The target was a response regulatory domain-containing protein from Bacteria candidate phyla.

Target sequence: MPDKNTNKNQAPAQKKEADKLQPKTSGKRIMIAEDEHALAHALELKLTHEGYGTKIVEDGARALESVEEFKPHLILLDLIMPKMDGFKFLEEIKNSKNVAPVIVLSNLGQDEDKKRAESFGVQGYFVKANTPIAEIVKKIKSLI

Starting minibinder sequence: MSKEERKKYLAMSDYFLDTEAGEKFFLKFIKLKDNGVSKKKIKQILREEFPEEFEEFVKEFLQ

The two are predicted to dock like this:
């Protein structure tokens, strides 16, 4: 094993990845608009480990404000959040410059909600109850 | 959360979130932690509800 290149090689497995958590070079930022605390926190941890910058917003009004400040490269969007539904959010951001791809996370399995989200050009739609976090991360990697 | 603790949680997320069982374990862990449950109580709960995943947690992260 290990190649002794100073920065190209991760530490051996016995050093635990926590000791080698260096800024990944992706430079990509993901906004997580989700009000379910445990899910949002788990997504943040996993995506940070994968090298993404992350920001959690649990309030739809804050999500809108944060798009301009954080300038995300991808948005994970729960359709149901306090103070604004996700369809309203999609409506508001479609007029923004450089709108990042959106992946919808939904508790709703109805075809009408999916079709409506797709009409805004979202790049993914997942039913949270049926979708492992690993699958969401795989989709993110395919898009950015 | 301390810098050391965060590094551990990042590694745990990578380890556990690859399977359905690991995901349920990790989400429960994070929920309990975020709700301020003590470390001792969290271990008791996880040992009872997720004995196999808890054994992996002990082996990989508590040595």
């Amino acid at each position: 094993m290990p190649d002794k290149n100073t920065n190209k090689n991760q530490a051996p497995a016995q050093k635990k990845e926590a000791d080698k958590l260096q800024p990944k070079t992706s430079g990509k930022r993901i906004m997580i608009a989700e009000d379910e605390h445990a899910l949002a926190h788990a997504l943040e941890l996993k995506l940070t480990h994968e090298g993404y910058g992350t920001k959690i917003v649990e309030d739809g009004a804050r999500a809108l404000e944060s798009v301009e400040e954080f300038k995300p490269h991808l948005i994970l969007l729960d359709l149901i959040m306090p103070k604004m539904d996700g369809f309203k959010f999609l409506e508001e951001i479609k007029n923004s410059k450089n709108v990042a791809p959106v992946i919808v996370l939904s508790n709703l399995g109805q075809d009408e909600d999916k079709k409506r989200a797709e009409s805004f050009g979202v790049q993914g739609y997942f039913v949270k109850a049926n979708t492992p976090i690993a699958e969401i991360v795989k989709k993110i990697k395919s898009l950015i | 959360m301390s810098k050391e603790e965060r590094k551990k949680y990042l590694a745990m997320s990578d380890y556990f979130l690859d399977t359905e069982a690991g995901e349920k374990f990790f989400l429960k862990f994070i929920k309990l932690k975020d709700n301020g449950v003590s470390k001792k109580k969290i271990k008791q709960i996880l040992r009872e509800e997720f004995p196999e995943e808890f054994e992996e947690f002990v082996k990989e992260f508590l040595q």

Every structure and binding outcome described here was a computed prediction, not a measurement.

## Variant 1: K7F, S13E, L17Y

On the binder's first helix, K7 had no stable partner and S13 lay against target L45 and K46, while loop residue L17 met target K46 and I133. Together, K7F, S13E and L17Y were predicted to be severely damaging. No reliable complex emerged, perhaps because larger side chains crowded target K46, though no single substitution could be blamed.

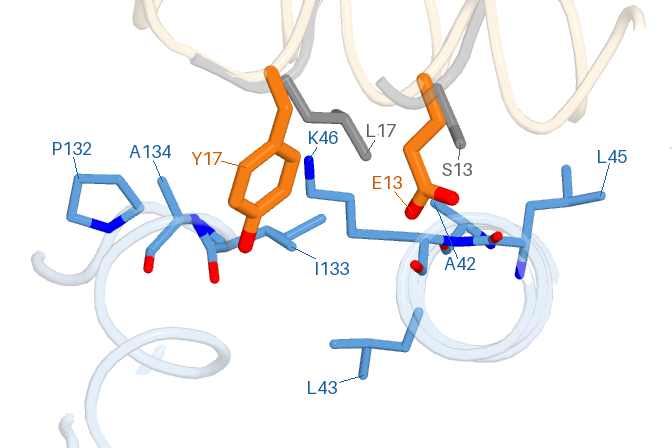
L17Y and S13E laid onto the parent pose, with old side chains gray, new ones orange and target residues, including L45, K46 and I133, blue. These views use one predicted model apiece and draw its polar contacts as dashes; the text goes by what most predictions agree on, which may be fewer bonds.

## Variant 2: L17A

L17A shortened the binder leucine that spanned target K46 and I133. The prediction was strongly damaging, with no dependable placement of the binder. Alanine probably could not reach the nonpolar surface formed by that isoleucine and the lysine's hydrocarbon stem.

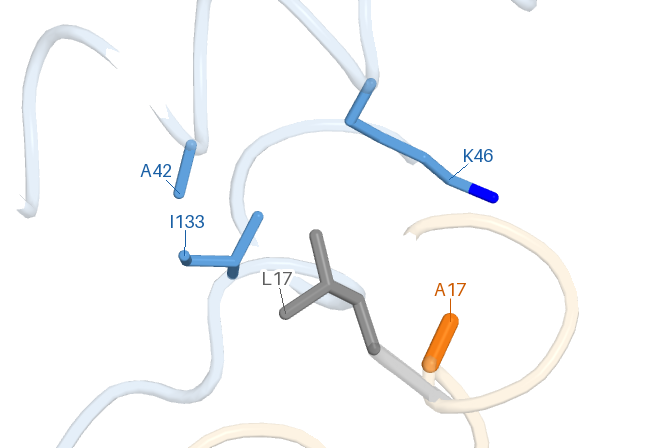
L17A overlaid on the parent pose beside target A42, K46 and I133.

## Variant 3: F26Y

In the binder's second helix, F26 rested on target L45, and F26Y added a hydroxyl to its ring. This was predicted to be highly damaging. The binding arrangement became uncertain, suggesting that the site lacked room or a hydrogen-bonding partner for the added group.

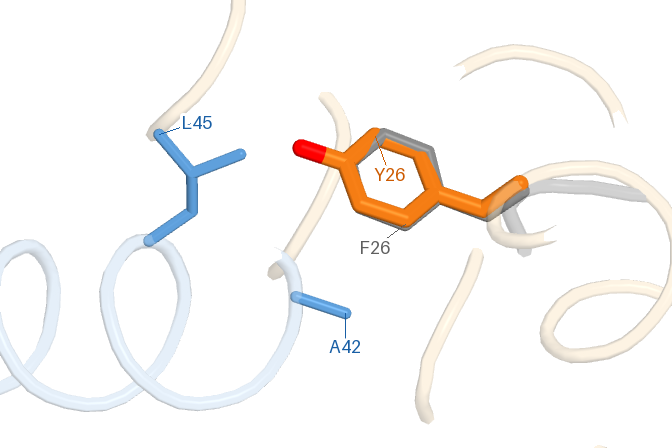
F26Y superimposed on the parent pose near target A42 and L45.

## Variant 4: K7H, L27I, F61G

L27I altered a second-helix residue that grazed target A38, L39, A42 and I133, while K7H and the fourth-helix F61G changed positions without lasting target contacts. The combination was predicted to be very damaging and gave no trustworthy complex. Direct contacts explained little, although losing a phenylalanine could have loosened the binder's own fold.

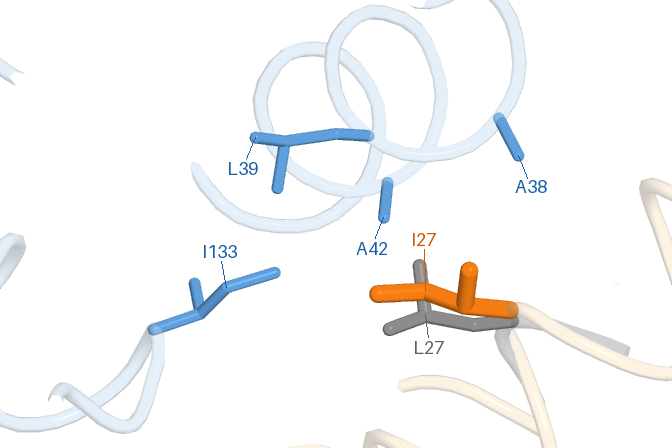
L27I beside target A38, L39, A42 and I133.

## Variant 5: D14L

Binder D14, on the first helix, formed a salt bridge with target K46, touched H49 and sat near the similarly charged E50. Modelling marked D14L as severely damaging. The binder had no convincing position, possibly because a bulky hydrophobic side chain suited this polar patch poorly.

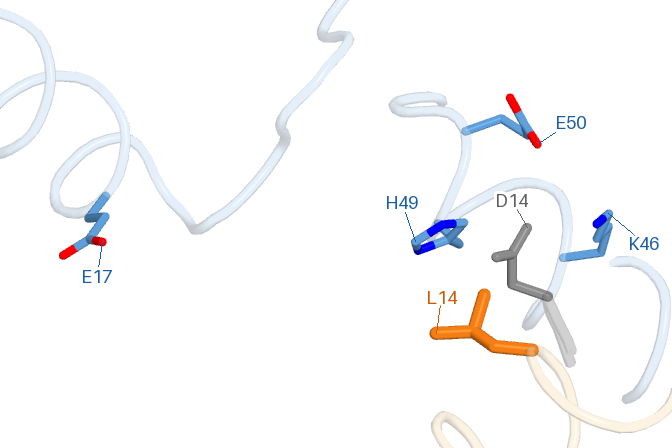
D14L among target K46, H49 and E50.

## Variant 6: F26W

F26W enlarged the binder ring that leaned on target L45. It was predicted to be strongly damaging, and the interface could not be resolved. Taken with the tyrosine result, this suggested a space that accommodated phenylalanine but not a larger aromatic bearing a polar group.

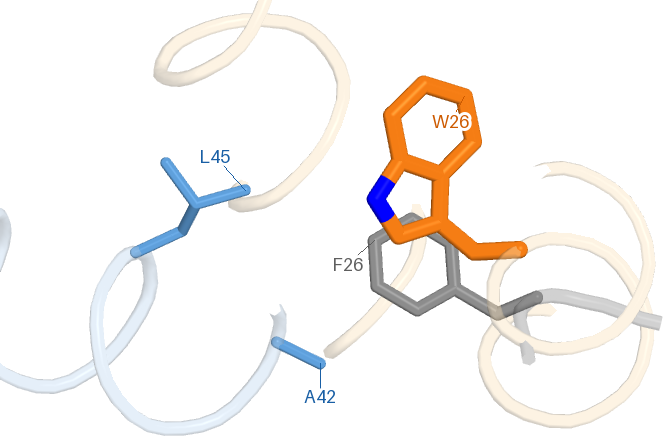
F26W next to target A42 and L45.

## Variant 7: R6N, D14K, L17V

R6N and D14K replaced the binder residues that formed salt bridges with target E44 and K46, respectively, and L17V shortened the leucine against target K46 and I133. The set was predicted to be highly damaging, leaving no credible complex. Lost charge pairing, repulsion between lysines and reduced hydrophobic reach were all plausible causes.

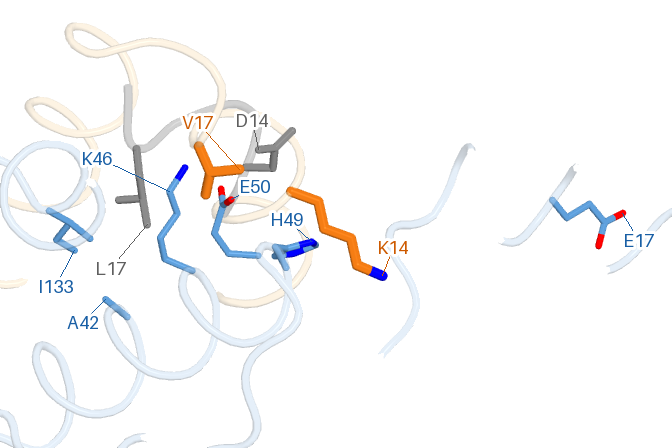
D14K and L17V near target K46, H49, E50 and I133.

## Variant 8: Y9R

Y9R exchanged a first-helix tyrosine, which lay on target L45, for arginine. The computed effect was severely damaging. No new contacts could be assigned, but a flexible, charged side chain was probably a poor replacement for a flat ring covering leucine.

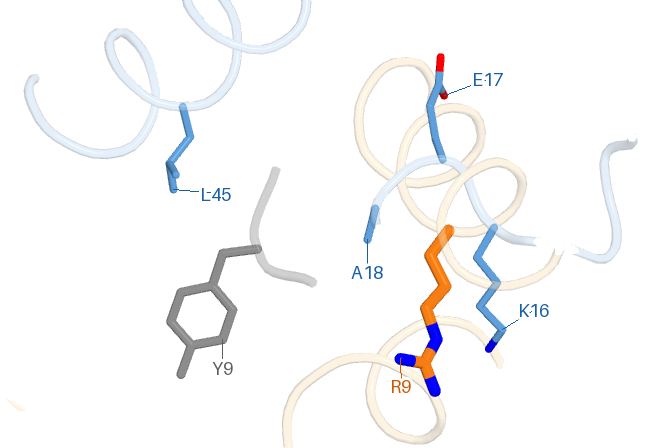
Y9R placed on the parent pose with target K16, E17, A18 and L45.

## Variant 9: S13M, D14Y, E23L

S13M and D14Y enlarged binder residues facing the target's L45, K46 and H49 patch. E23L removed a second-helix glutamate that touched target P132 and I133 and hydrogen-bonded to the I133 backbone. This variant was predicted to be very damaging and had no well-defined bound position. Either crowding along the first helix or loss of the hydrogen bond could have been responsible.

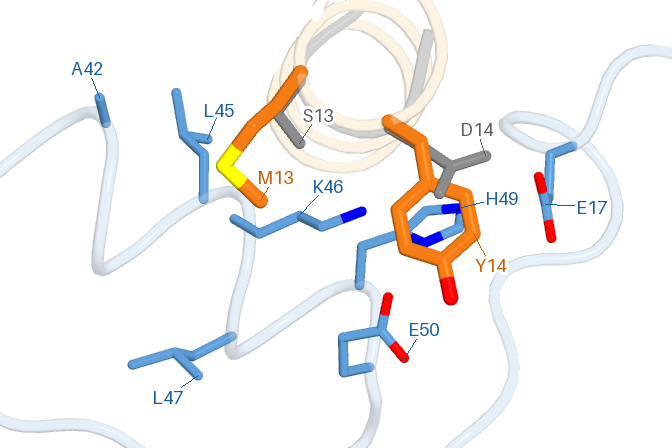
D14Y and S13M laid over the parent pose near target L45, K46, H49 and E50.

## Variant 10: K8Q

K8Q neutralized a first-helix lysine that made no persistent target contact. It was predicted to be damaging, though less so than the preceding variants. Glutamine also found no partner, so the contacts did not explain the result.

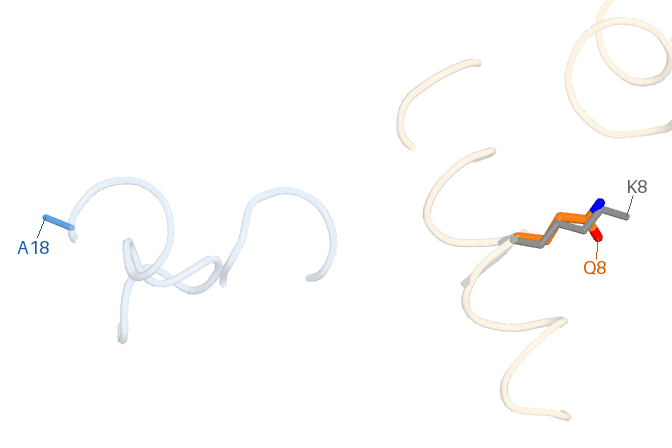
K8Q shown with target A18.

## Variant 11: L27Y, I30T, K31R

L27Y, I30T and K31R all fell on the binder's second helix. I30 had rested against target A38 and H41, whereas L27 skimmed A38 and nearby residues and K31 only brushed A38. The prediction was strongly damaging, without a reliable binding geometry. Tyrosine may have been too large or threonine too small and polar, but their effects were not separated.

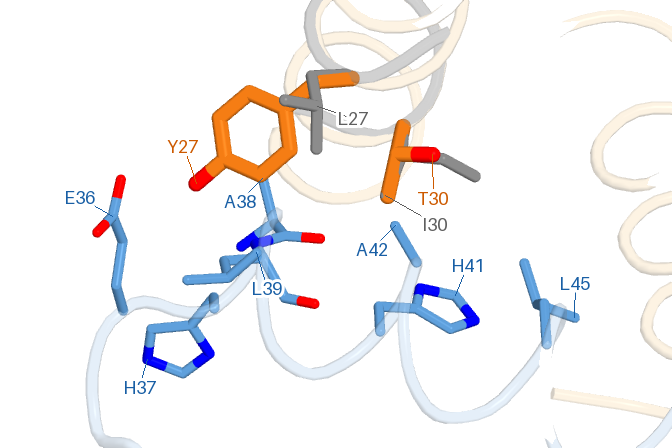
L27Y and I30T overlaid on the parent pose by target A38, L39, H41 and A42.

## Variant 12: D14G

D14G removed the binder side chain that paired with target K46, touched H49 and lay close to E50. The substitution was predicted to be advantageous and entered the parent sequence, which had until then been the starting design.

Glycine only grazed target K46 and H49. Binder S13 gained a hydrogen bond to the target L45 backbone, while binder L10 lost contact with target H49. The salt bridge therefore seemed dispensable. Leucine had also removed the negative charge near target E50, so glycine's advantage more likely involved its size, which may have let the helix settle differently.

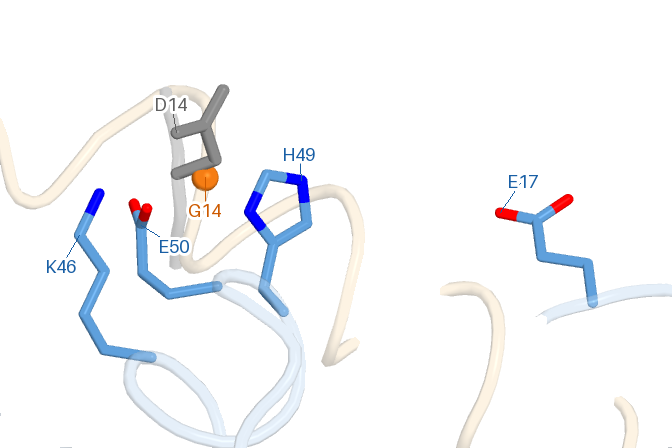
D14G facing target K46, H49 and E50.

## Variant 13: L10D, E23R, F26Q

In the new parent sequence, binder L10 touched target L45 and T48, binder E23 engaged target I133, and binder F26 covered target L45. Combining L10D, E23R and F26Q was predicted to be severely damaging. No dependable complex remained, plausibly because nonpolar contacts turned polar just as a hydrogen-bond acceptor disappeared.

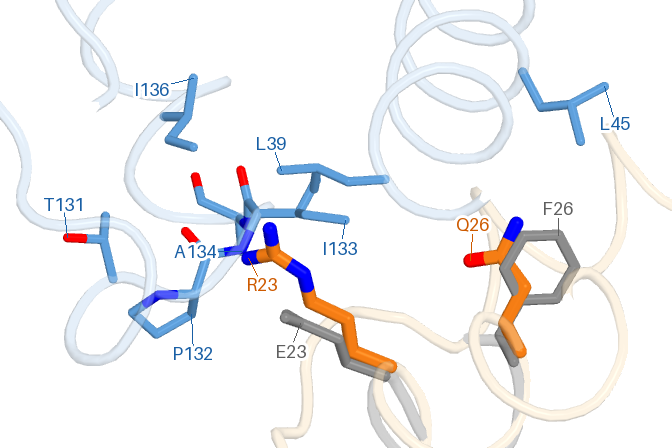
E23R and F26Q set onto the parent pose near target L45, P132 and I133.

## Variant 14: E23V

E23V replaced only the binder glutamate that hydrogen-bonded to the target I133 backbone. It came out as highly damaging in the prediction, with the binder's placement uncertain. Valine's side chain cannot accept a hydrogen bond, so hydrophobic contact alone was apparently insufficient here.

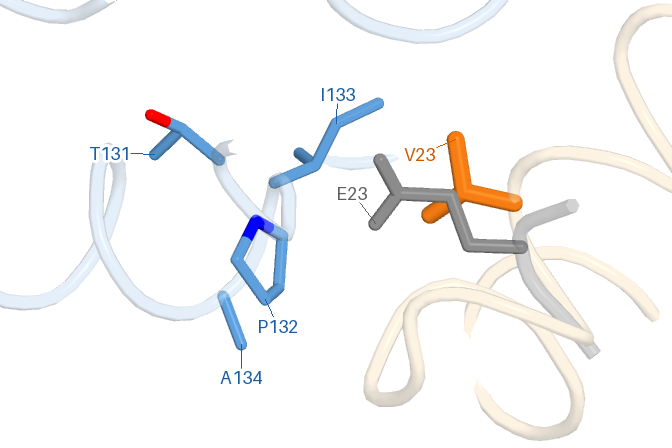
E23V beside target T131, P132, I133 and A134.

## Variant 15: E23R

E23R reversed the charge of the same binder residue, next to target P132 and I133. This was predicted to be very damaging, and no clear interface formed in the model. Arginine is long and polar, but donates hydrogen bonds. Backbone NH groups at the start of a helix, where target I133 sat, generally need an acceptor, which could explain the results for both valine and arginine.

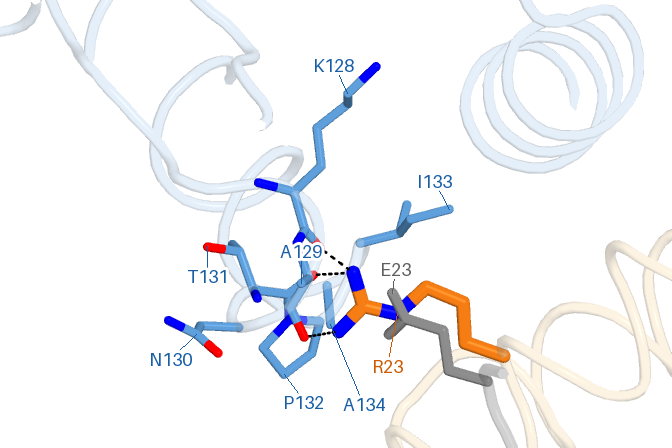
E23R near target N130, T131, P132 and I133.

## Variant 16: I30L

I30L moved the branch point of the binder side chain lying against target A38 and H41. Predicted to be advantageous, it joined D14G in the parent sequence.

Leucine kept those partners and also reached target A42, which binder F26 no longer touched, while binder Y9 gained contact with target H41. Branching farther from the backbone probably fitted this surface better, and leucine's greater preference for helices may have helped.

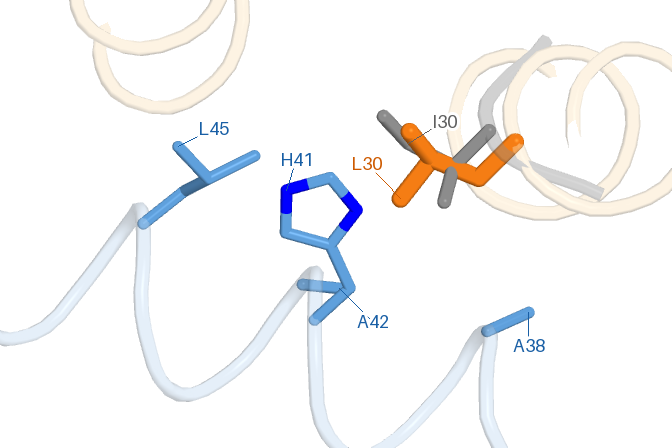
I30L with target A38, H41, A42 and L45.

## Variant 17: L10I, S13A, Q44R

L10I reshaped the binder residue touching target L45 and T48, and S13A removed the hydroxyl bonded to the target L45 backbone. Q44R changed a position on the binder's third helix with no regular target partner. The combination was predicted to be advantageous, and all three substitutions were kept.

Binder I10 now met target T48 and H49, and binder A13 nestled against target L45 and K46. Binder R44 made no stable contact, and binder Y9 lost its contact with target H41. Better nonpolar fit may have outweighed the lost hydrogen bond, but no substitution was tested alone.

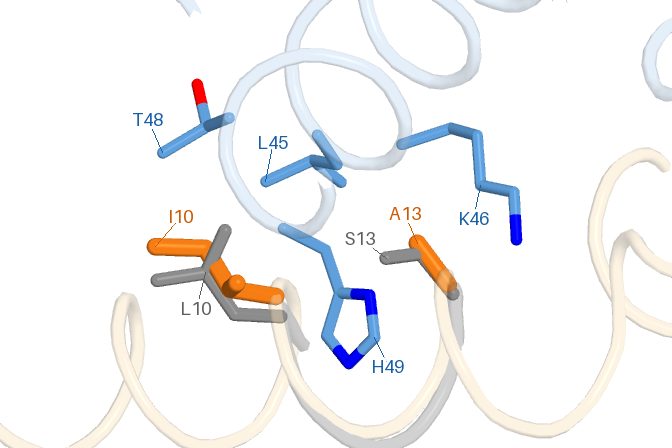
L10I and S13A beside target L45, K46, T48 and H49.

## The resulting design

The best design carried L10I, S13A, D14G, I30L and Q44R. Its interface was modelled with confidence, and it was predicted to bind far better than the starting design.

Final sequence: MSKEERKKYIAMAGYFLDTEAGEKFFLKFLKLKDNGVSKKKIKRILREEFPEEFEEFVKEFLQ

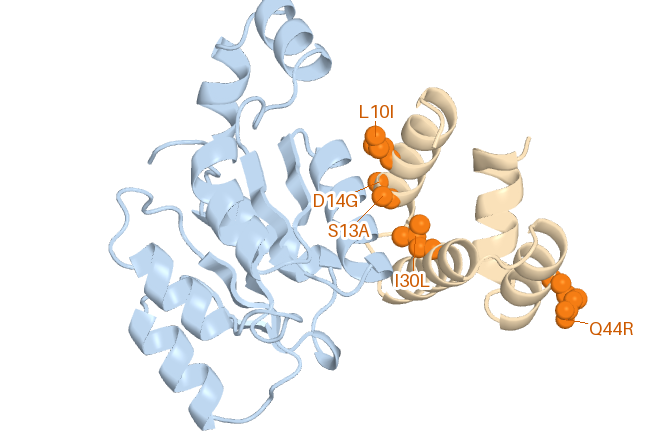
The whole final complex, with the target pale blue, the binder pale orange and side chains that differ from the start as orange spheres.

The predictions favored a closely fitted nonpolar face along the target helix from A38 to H49. On the binder, that meant aromatic Y9 and F26 over target L45, leucine at 17 reaching target A42, K46 and I133, and leucine at 30 against target H41 and A42. Glycine was preferred at binder position 14, with isoleucine at 10 and alanine at 13 supported only as part of a combination.

Among polar contacts, the best supported was binder E23 accepting a hydrogen bond from the target I133 backbone. The final model also held salt bridges from binder R6 and D18 to target E44 and K46, respectively, and a hydrogen bond from binder D34 to target H37, none tested in isolation. The predictions argued against arginine at binder position 9, bulk at 14, truncation at 17, loss of the acceptor at 23 and larger rings at 26.